Designing a minibinder against a cupin domain-containing protein

The site on this cupin domain-containing protein from Pseudomonadota posed a problem of fit: a helical binder had to cover strands rich in branched, hydrophobic side chains while accommodating the polar groups of neighbouring loops. All structures and binding outcomes described here came from computation, and none was measured.

Target sequence: MSKFKLFLLMTIASLMPLKGIAETSANPSRIPAIKLITTPDNHSAYQKGTIPVLDKIPSQNFWINNSVEEWEKNTHPAPRKQYVITLKGKLKFKVSDGSTFILSPGTVLLAEDTNGEGHSWELIDGDEWVRVYIPMTDSNDYFVADK

Starting binder, 75 residues: SRDEEREEFAIELVQLLADDMDDADRFEERLRRLVARNDGFLTEEEVERIIKAIREGGPFAAILAMFAAFRIRPQ

Predicted starting complex, target first:
């Protein structure tokens, strides 16, 4: 393995102009998101990233849910590709390799692990999970993964 | 608690959107009345962003704009 592959890149990308700070603080364009996926071995994994706020994202409907069905209490795949927006509650999600992430208000879940093992979750703060489901109707999910 | 009030406010916003999703002008009017009754949960900039989102992106974009506003605001 070549050691030249490990080049150190030093950039001053963190220096933001003062004008950009004022504009960014008034009108944020992207929000944090986490995408659940099915890997080729029929397991689940997740990726952290973002989705846009102002783009027109197609949807036929959405609904609010605060109940939990018995099948949701066990490891399960997503019933369909959907965005999940948490209004109330803090959850710990677990995927196939045992890794976990926190879902709470401020982060959108893209549930796209529609087959295979799926994921599980548990409520870690509060007494209910209030969420909005928005089925995906476009092949583009608008998600940009973090590097 | 303040956290519970914020969460109930967010639920009211989504329900307001569900009621008025086909009428952006009515949504804007009702949103501004709701905000006036619940001072401190949204800034004017956040309100304008939500209104812009429904007019340009539709109801889903408006839900995302509301969600982003609640993430940014300190308690």
């Amino acid at each position: 393995m070549s050691k030249f592959k490990l080049f150190l890149l030093m950039t001053i990308a963190s220096l933001m102009p003062l004008k950009g700070i004022a504009e960014t603080s008034a009108n944020p364009s992207r929000i944090p998101a986490i995408k659940l996926i099915t890997t080729p071995d029929n397991h689940s994994a997740y990726q952290k990233g973002t989705i846009p706020v102002l783009d027109k994202i197609p949807s036929q409907n959405f609904w609010i849910n605060n109940s939990v069905e018995e099948w949701e209490k066990n490891t399960h795949p997503a019933p369909r590709k959907q965005y999940v927006i948490t209004l109330k509650g803090k959850l710990k999600f677990k995927v196939s390799d045992g890794s976990t992430f926190i879902l709470s208000p401020g982060t959108v879940l893209l549930a796209e692990d529609t087959n295979g093992e799926g994921h599980s979750w548990e409520l870690i703060d509060g007494d209910e999970w209030v969420r909005v489901y928005i089925p995906m109707t476009d092949s583009n999910d608008y998600f940009v993964a973090d590097k | 608690s303040r956290d519970e009030e914020r969460e109930e406010f967010a639920i009211e916003l989504v329900q307001l959107l569900a009621d008025d999703m086909d009428d952006a002008d009515r949504f804007e009017e009702r949103l501004r009345r709701l905000v006036a009754r619940n001072d401190g949960f949204l800034t004017e900039e956040e309100v304008e962003r939500i209104i812009k989102a429904i007019r340009e992106g539709g109801p889903f974009a408006a839900i995302l704009a509301m969600f982003a506003a609640f993430r940014i605001r300190p308690q």

The starting binder met the target mainly through helices 1 and 4. Each variant added swaps to the baseline, meaning the best design up to that point, and was compared with it. Residues belong to the binder unless marked as the target's.

1. Leu64Lys/Phe67Asp made predicted binding far weaker. In helix 4, Leu64 had rested against target Ile31, Ile51, Val53 and Ile85, while Phe67 had covered a patch including target Ile85, Pro105 and Val108. The variant could not be placed reliably. Burying charges on this greasy surface was probably costly, and the starting design remained the baseline.

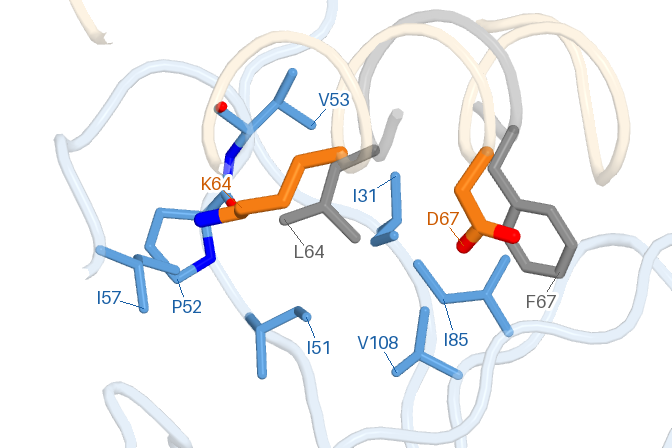
Leu64Lys/Phe67Asp is overlaid on the baseline pose, with old side chains gray, new ones orange, and target residues including Ile31, Val53 and Ile85 blue. Each close-up shows one of several predicted models, with close polar atoms joined by dashes; some don't hold up in repeat predictions, and the text doesn't count them.

2. Leu17Trp/Leu64Val was far inferior by the score. Leu17, in helix 1, had touched target Phe62, and no dependable pose showed where the replacements went. Tryptophan may have crowded that ring, or valine may have been too short for the hydrophobic patch beneath Leu64. Neither was kept.

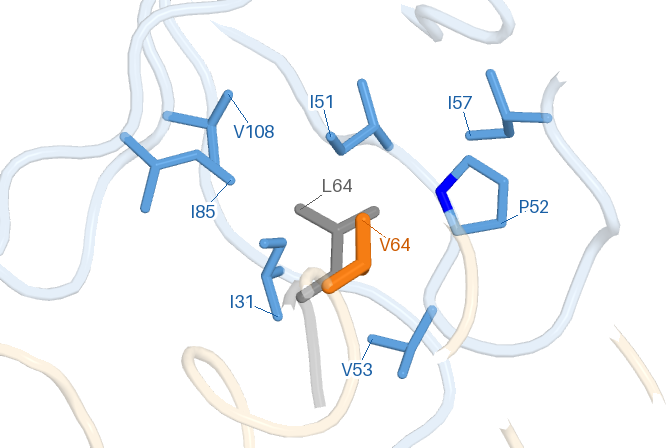
Leu64Val is laid onto the baseline pose beside target Ile31, Ile51, Val53 and Ile85.

3. Glu7Leu/Ile72Leu was less likely to bind, by the model, and was dropped. Glu7 in helix 1 had lain against target Lys88, and Ile72 in helix 4 against target Pro28. The new arrangement was uncertain, but losing a negative charge beside lysine or altering the branching against proline could have accounted for the decline.

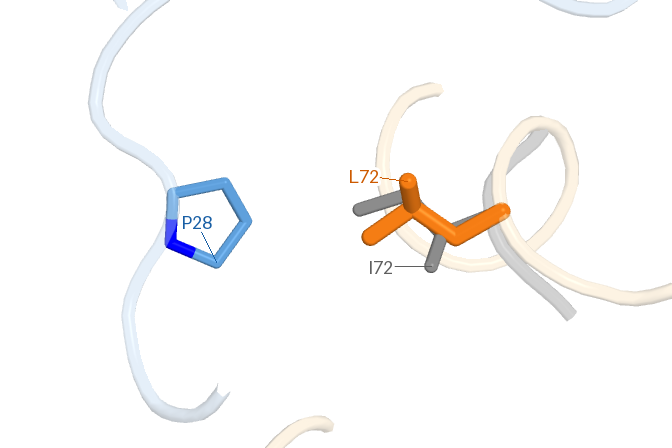
Ile72Leu is superimposed on the baseline pose next to target Pro28.

4. Glu7Gln/Phe60Tyr was predicted to be harmful. Phe60, in helix 4, had nestled among target Ile57, Tyr83 and Ile134, where an added hydroxyl might have lacked a partner. Glutamine also removed the charge beside target Lys88. Without a trustworthy pose, both explanations stayed tentative, and the baseline stood.

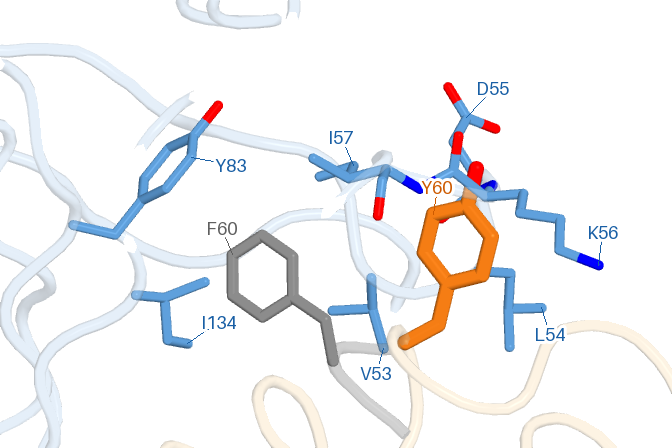
Phe60Tyr is shown on the baseline pose with target Ile57, Tyr83 and Ile134.

5. With Arg49Leu/Arg71Glu, predicted binding was much weaker. Arg49 in helix 3 had only grazed target Pro28 and Leu54, whereas Arg71 in helix 4 had leaned on target Pro32 and Gly106. The reach or positive charge of either arginine may have mattered, although no clear binding mode emerged to check this. Both arginines stayed.

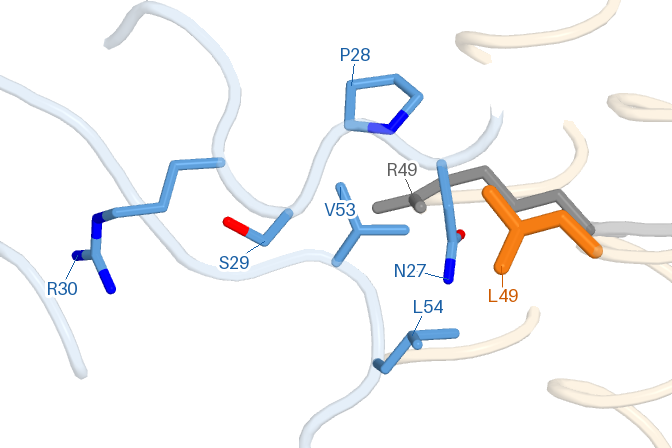
Arg49Leu is overlaid on the baseline pose near target Asn27, Pro28 and Leu54.

6. Val14Leu/Leu64Lys was far less likely to bind, by the model, and was discarded. Val14 in helix 1 had contacted target Ile64 and Leu87, while the variant's contacts were unresolved. As in the first variant, lysine at 64 plausibly clashed with its nonpolar surroundings, though the larger residue at 14 could have contributed.

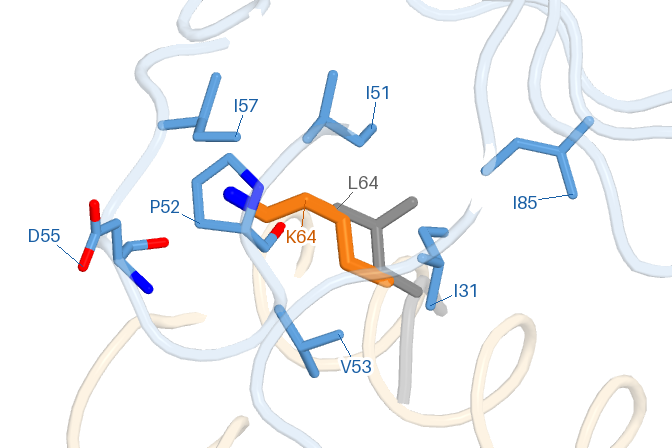
Leu64Lys is placed on the baseline pose among target Ile31, Ile51, Val53 and Ile85.

7. Leu17Ile/Ile63Phe was inferior by the score. Both original residues had met target Phe62, and Ile63, in helix 4, had also reached target Ile85. A rigid ring at 63 may have fitted poorly, or isoleucine may have suited helix 1 less well than leucine. The variant had no reliable pose and was set aside.

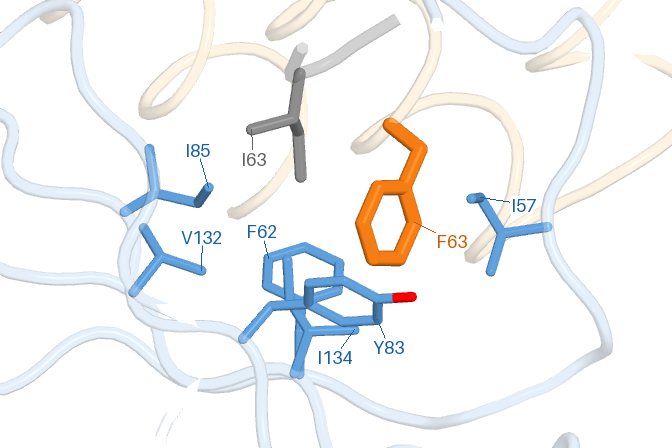
Ile63Phe appears with target Phe62, Tyr83, Ile85 and Ile134.

8. Gly57Tyr/Phe67Leu made predicted binding far stronger and became the baseline. In helix 3, Gly57 had scarcely reached target Lys56 and Ile57, but tyrosine lay against target Asp55. Leu67 kept only target Ile85 from phenylalanine's broad footprint. The binder shifted, and Phe60 gained contact with target Ile85. A smaller residue at 67 may have let helix 4 settle while tyrosine supported the loop, but their contributions were not separated.

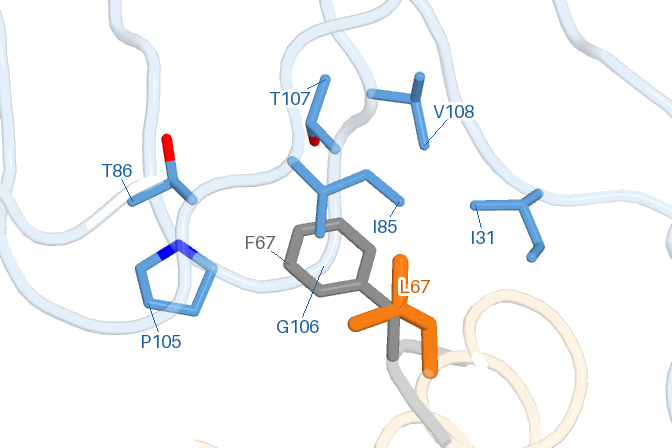
Phe67Leu is shown with target Ile31, Ile85, Pro105, Gly106 and Val108.

9. Glu45Asp/Leu64Tyr was far inferior by the score to the new baseline and was rejected. Glu45 in helix 3 had hydrogen-bonded to target Asn27; the shorter aspartate merely brushed target Ala13. Tyr64 kept target Ile51 but traded target Ile31 and Val53 for Leu54, Tyr83, Ile85 and Ile134. In the shifted pose, Ala61 met target Asp55 and Arg49 left target Asn27. The bulky ring may have displaced the binder, and its added contacts did not rescue the variant.

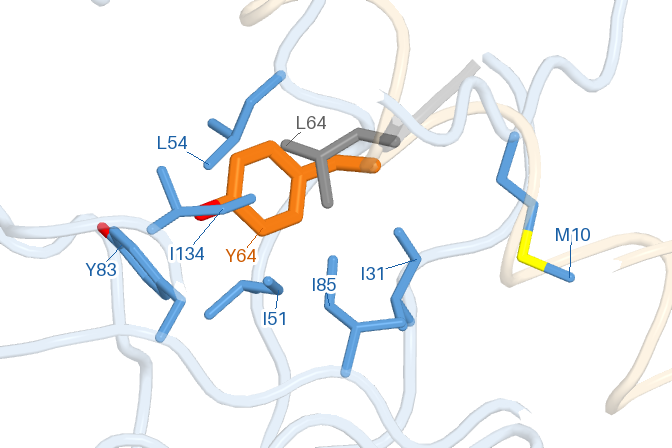
Leu64Tyr is drawn among target Ile31, Ile51, Leu54, Tyr83, Ile85 and Ile134.

10. Gly58Trp/Leu67His was predicted to be very harmful. Gly58 had made no lasting target contact, but its flexibility may have helped the loop before helix 4 to turn. Histidine replaced the leucine on target Ile85 with a polar ring. Either could have explained the loss; the pose was uncertain, and neither was retained.

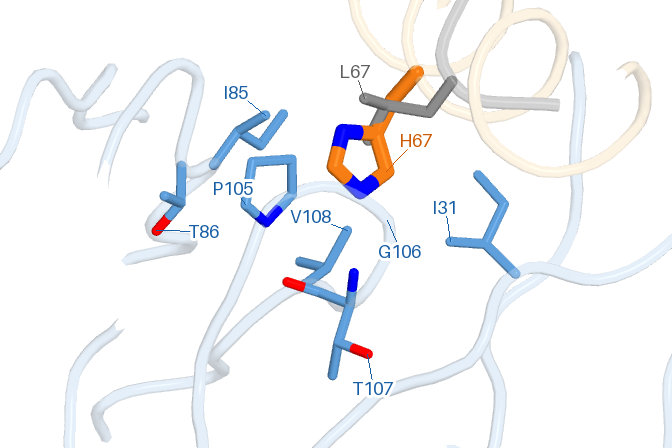
Leu67His appears beside target Ile31, Ile85 and Val108.

11. Predicted binding was much weaker for Val14Leu/Ile72Ala, which was also dropped. Val14 had fitted against target Ile64 and Leu87, and Ile72 against target Ala26 and Pro28. No convincing complex emerged. Leucine may have overfilled the first spot, while alanine may have left the second uncovered.

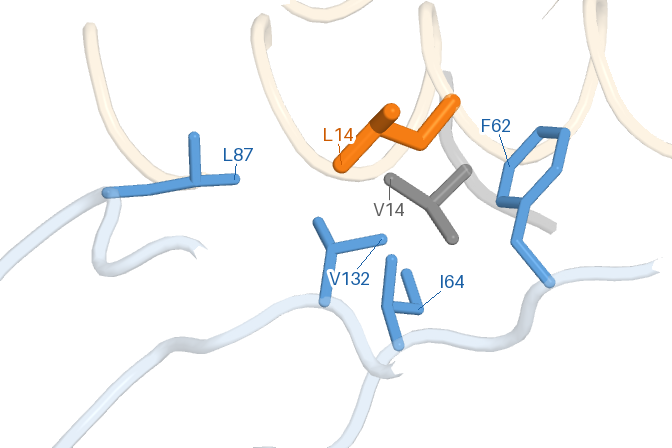
Val14Leu is shown with target Phe62, Ile64, Leu87 and Val132.

12. Glu7Ile/Ile72Met was less likely to bind, by the model. Ile7 still touched target Lys88, without a complementary charge, and Met72 left target Ala26 and Pro28 to skim Thr24 and Ser25 of the target. As the binder moved, Gln15 reached target Ile64 and Leu17 reached target Phe62, but Phe60 lost target Ile85. The losses apparently outweighed the gains, and the baseline held.

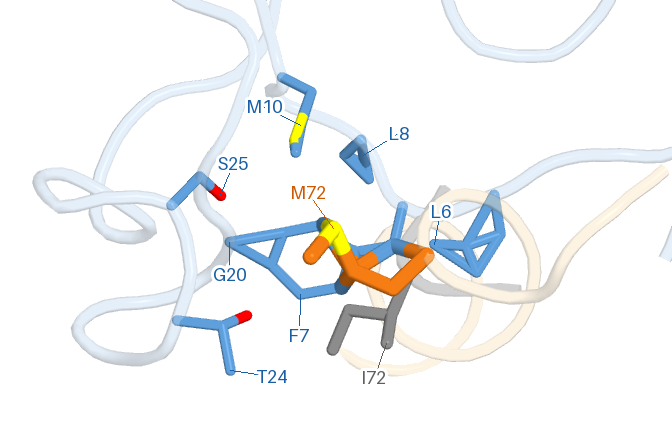
Ile72Met is drawn with target residues including Met10, Thr24 and Ser25.

13. Glu7Arg/Ala65Val was far inferior by the score and was not adopted. Arginine brought a like charge to the position beside target Lys88, while valine enlarged a helix 4 residue that had only just reached target Val53. Repulsion and crowding were both plausible, but the new contacts could not be established.

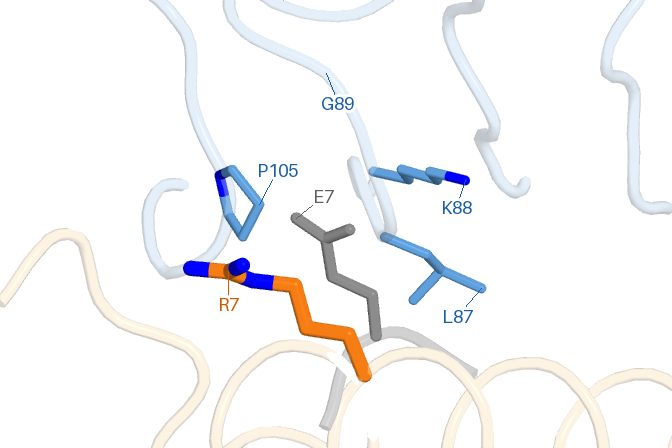
Glu7Arg appears with target Leu87, Lys88, Gly89 and Pro105.

14. Ala18Leu/Ala61Ser was predicted to be helpful, and both swaps joined the baseline. In helix 1, Leu18 kept alanine's contact with target Phe62 and extended to target Ile64. In helix 4, Ala61 had hardly touched target Leu54; serine sat against it and hydrogen-bonded to the backbone of target Val53 and Asp55. Fuller hydrophobic cover and a small hydroxyl matched to the loop backbone both offered reasonable explanations, though neither was tested alone.

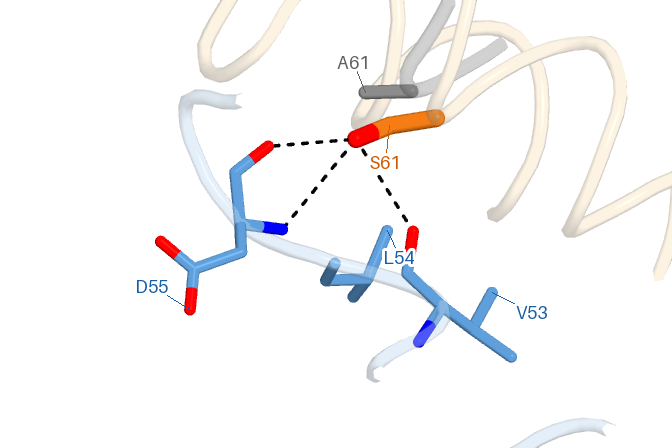
Ala61Ser is shown beside target Val53, Leu54 and Asp55.

15. Ala68Leu/Ala69Ile left predicted binding far weaker, so both alanines stayed. In helix 4, Ala68 had sat against target Pro28, which leucine only grazed, and position 69 made no stable contact in either form. The pose changed: Ile63 gained target Phe62, but Glu45 lost its hydrogen bond to target Asn27, and Arg49 lost both target Asn27 and its bond to the target Pro28 backbone. The extra bulk probably disturbed how this loop met helix 3.

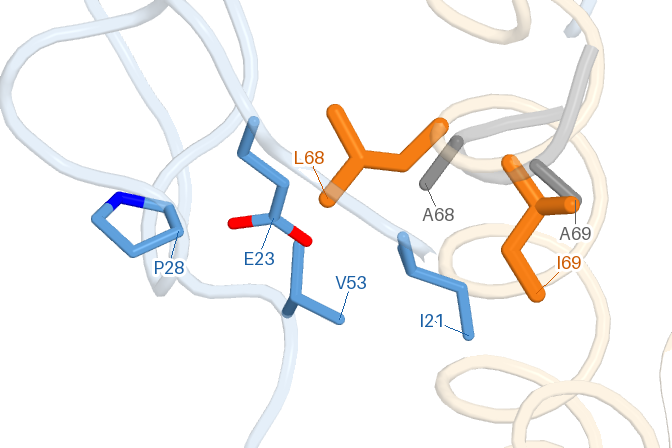
Ala68Leu/Ala69Ile is drawn with target Ile21, Glu23, Pro28 and Val53.

16. Lys52Gln/Pro59Glu was inferior by the score and was not carried forward. Gln52 in helix 3 faintly touched target Leu54, whereas lysine had lacked a steady partner. Glu59 kept proline's contact with target Phe62, and Ile63 gained that ring, but Met21 lost it and Ser61 stopped resting on target Leu54. A charge beside the ring, or the loss of proline's rigidity early in helix 4, may have been unfavorable.

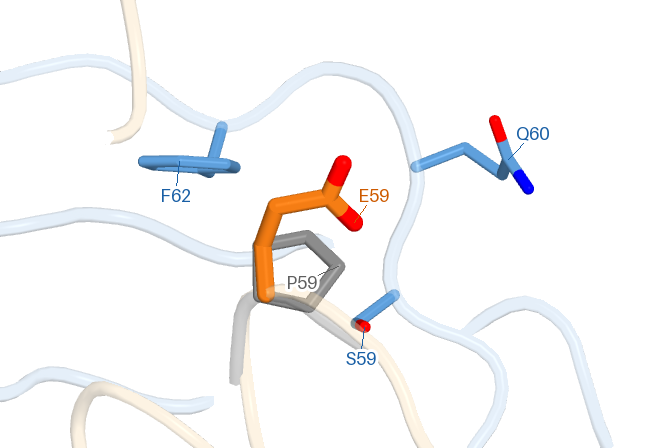
Pro59Glu appears next to target Ser59, Gln60 and Phe62.

17. Lys52Gln/Leu67Val was predicted to be harmless, about level with the baseline, which stayed in place. Val67 kept target Ile31 and exchanged target Ile85 for Gly106, while Gln52 again skimmed target Leu54. Ile63 gained target Phe62, Ser61 lost its packing against target Leu54, and Ile72 lost target Pro28. Position 67 seemed to tolerate a smaller aliphatic residue. Since Lys52Gln recurred here without a net penalty, Pro59Glu was the likelier cause of the preceding decline.

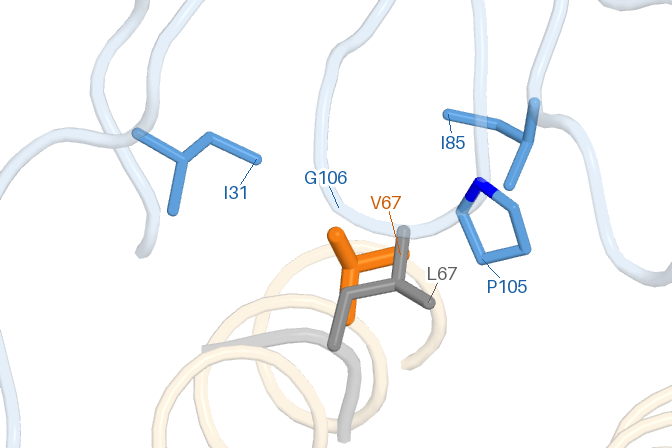
Leu67Val is shown with target Ile31, Ile85, Pro105 and Gly106.

The best design overall was variant 14, carrying Ala18Leu/Gly57Tyr/Ala61Ser/Phe67Leu. It was far superior to the start by the score, and its interface was predicted with confidence.

Final sequence: SRDEEREEFAIELVQLLLDDMDDADRFEERLRRLVARNDGFLTEEEVERIIKAIREYGPFSAILAMLAAFRIRPQ

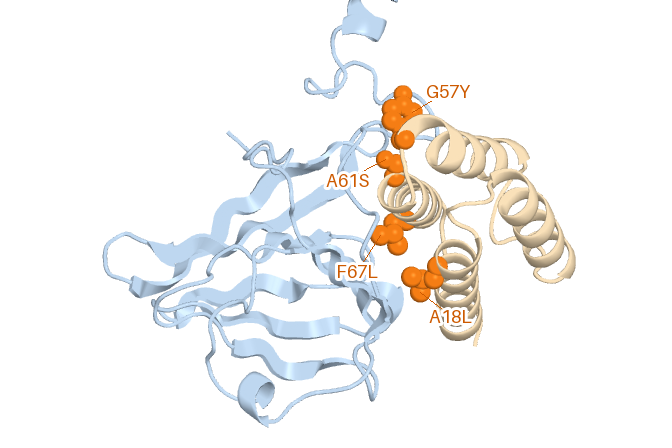
The whole final complex is shown with the target pale blue, the binder pale orange, and the side chains of Ala18Leu/Gly57Tyr/Ala61Ser/Phe67Leu as orange spheres.

The predictions favored a closely sized hydrophobic face on helix 4. Phe60 lay among target Ile57, Tyr83, Ile85 and Ile134, Ile63 on target Ile85, and Leu64 against target Ile31, Ile51 and Val53, with leucine or valine acceptable at 67. Helix 1 extended this cover through Ile11, Val14 and Leu18 over target Phe62, Ile64, Leu87 and Val130, while Met21 and Pro59 also met target Phe62.

Around that core, the favored design matched the target's loops and polar rim. It placed a small hydroxyl at 61 against the backbone of target Val53 and Asp55, and tyrosine at 57 over target Leu54 and Asp55. Glu45 and Arg49 hydrogen-bonded to target Asn27 and Pro28, Ala68 and Ile72 rested on the same loop, Arg71 met target Pro32, and Glu7 stayed beside target Lys88.

Because swaps came in pairs, the cautions about single positions remained inferences. The predictions argued against charged or polar residues at 64 and 67, resizing Leu64, adding bulk at 14, 63 or 68, and replacing Glu7, Pro59 or Ile72. They favored keeping the hydrophobic core snug and adding contacts at its edges without dislodging the loop hydrogen bonds.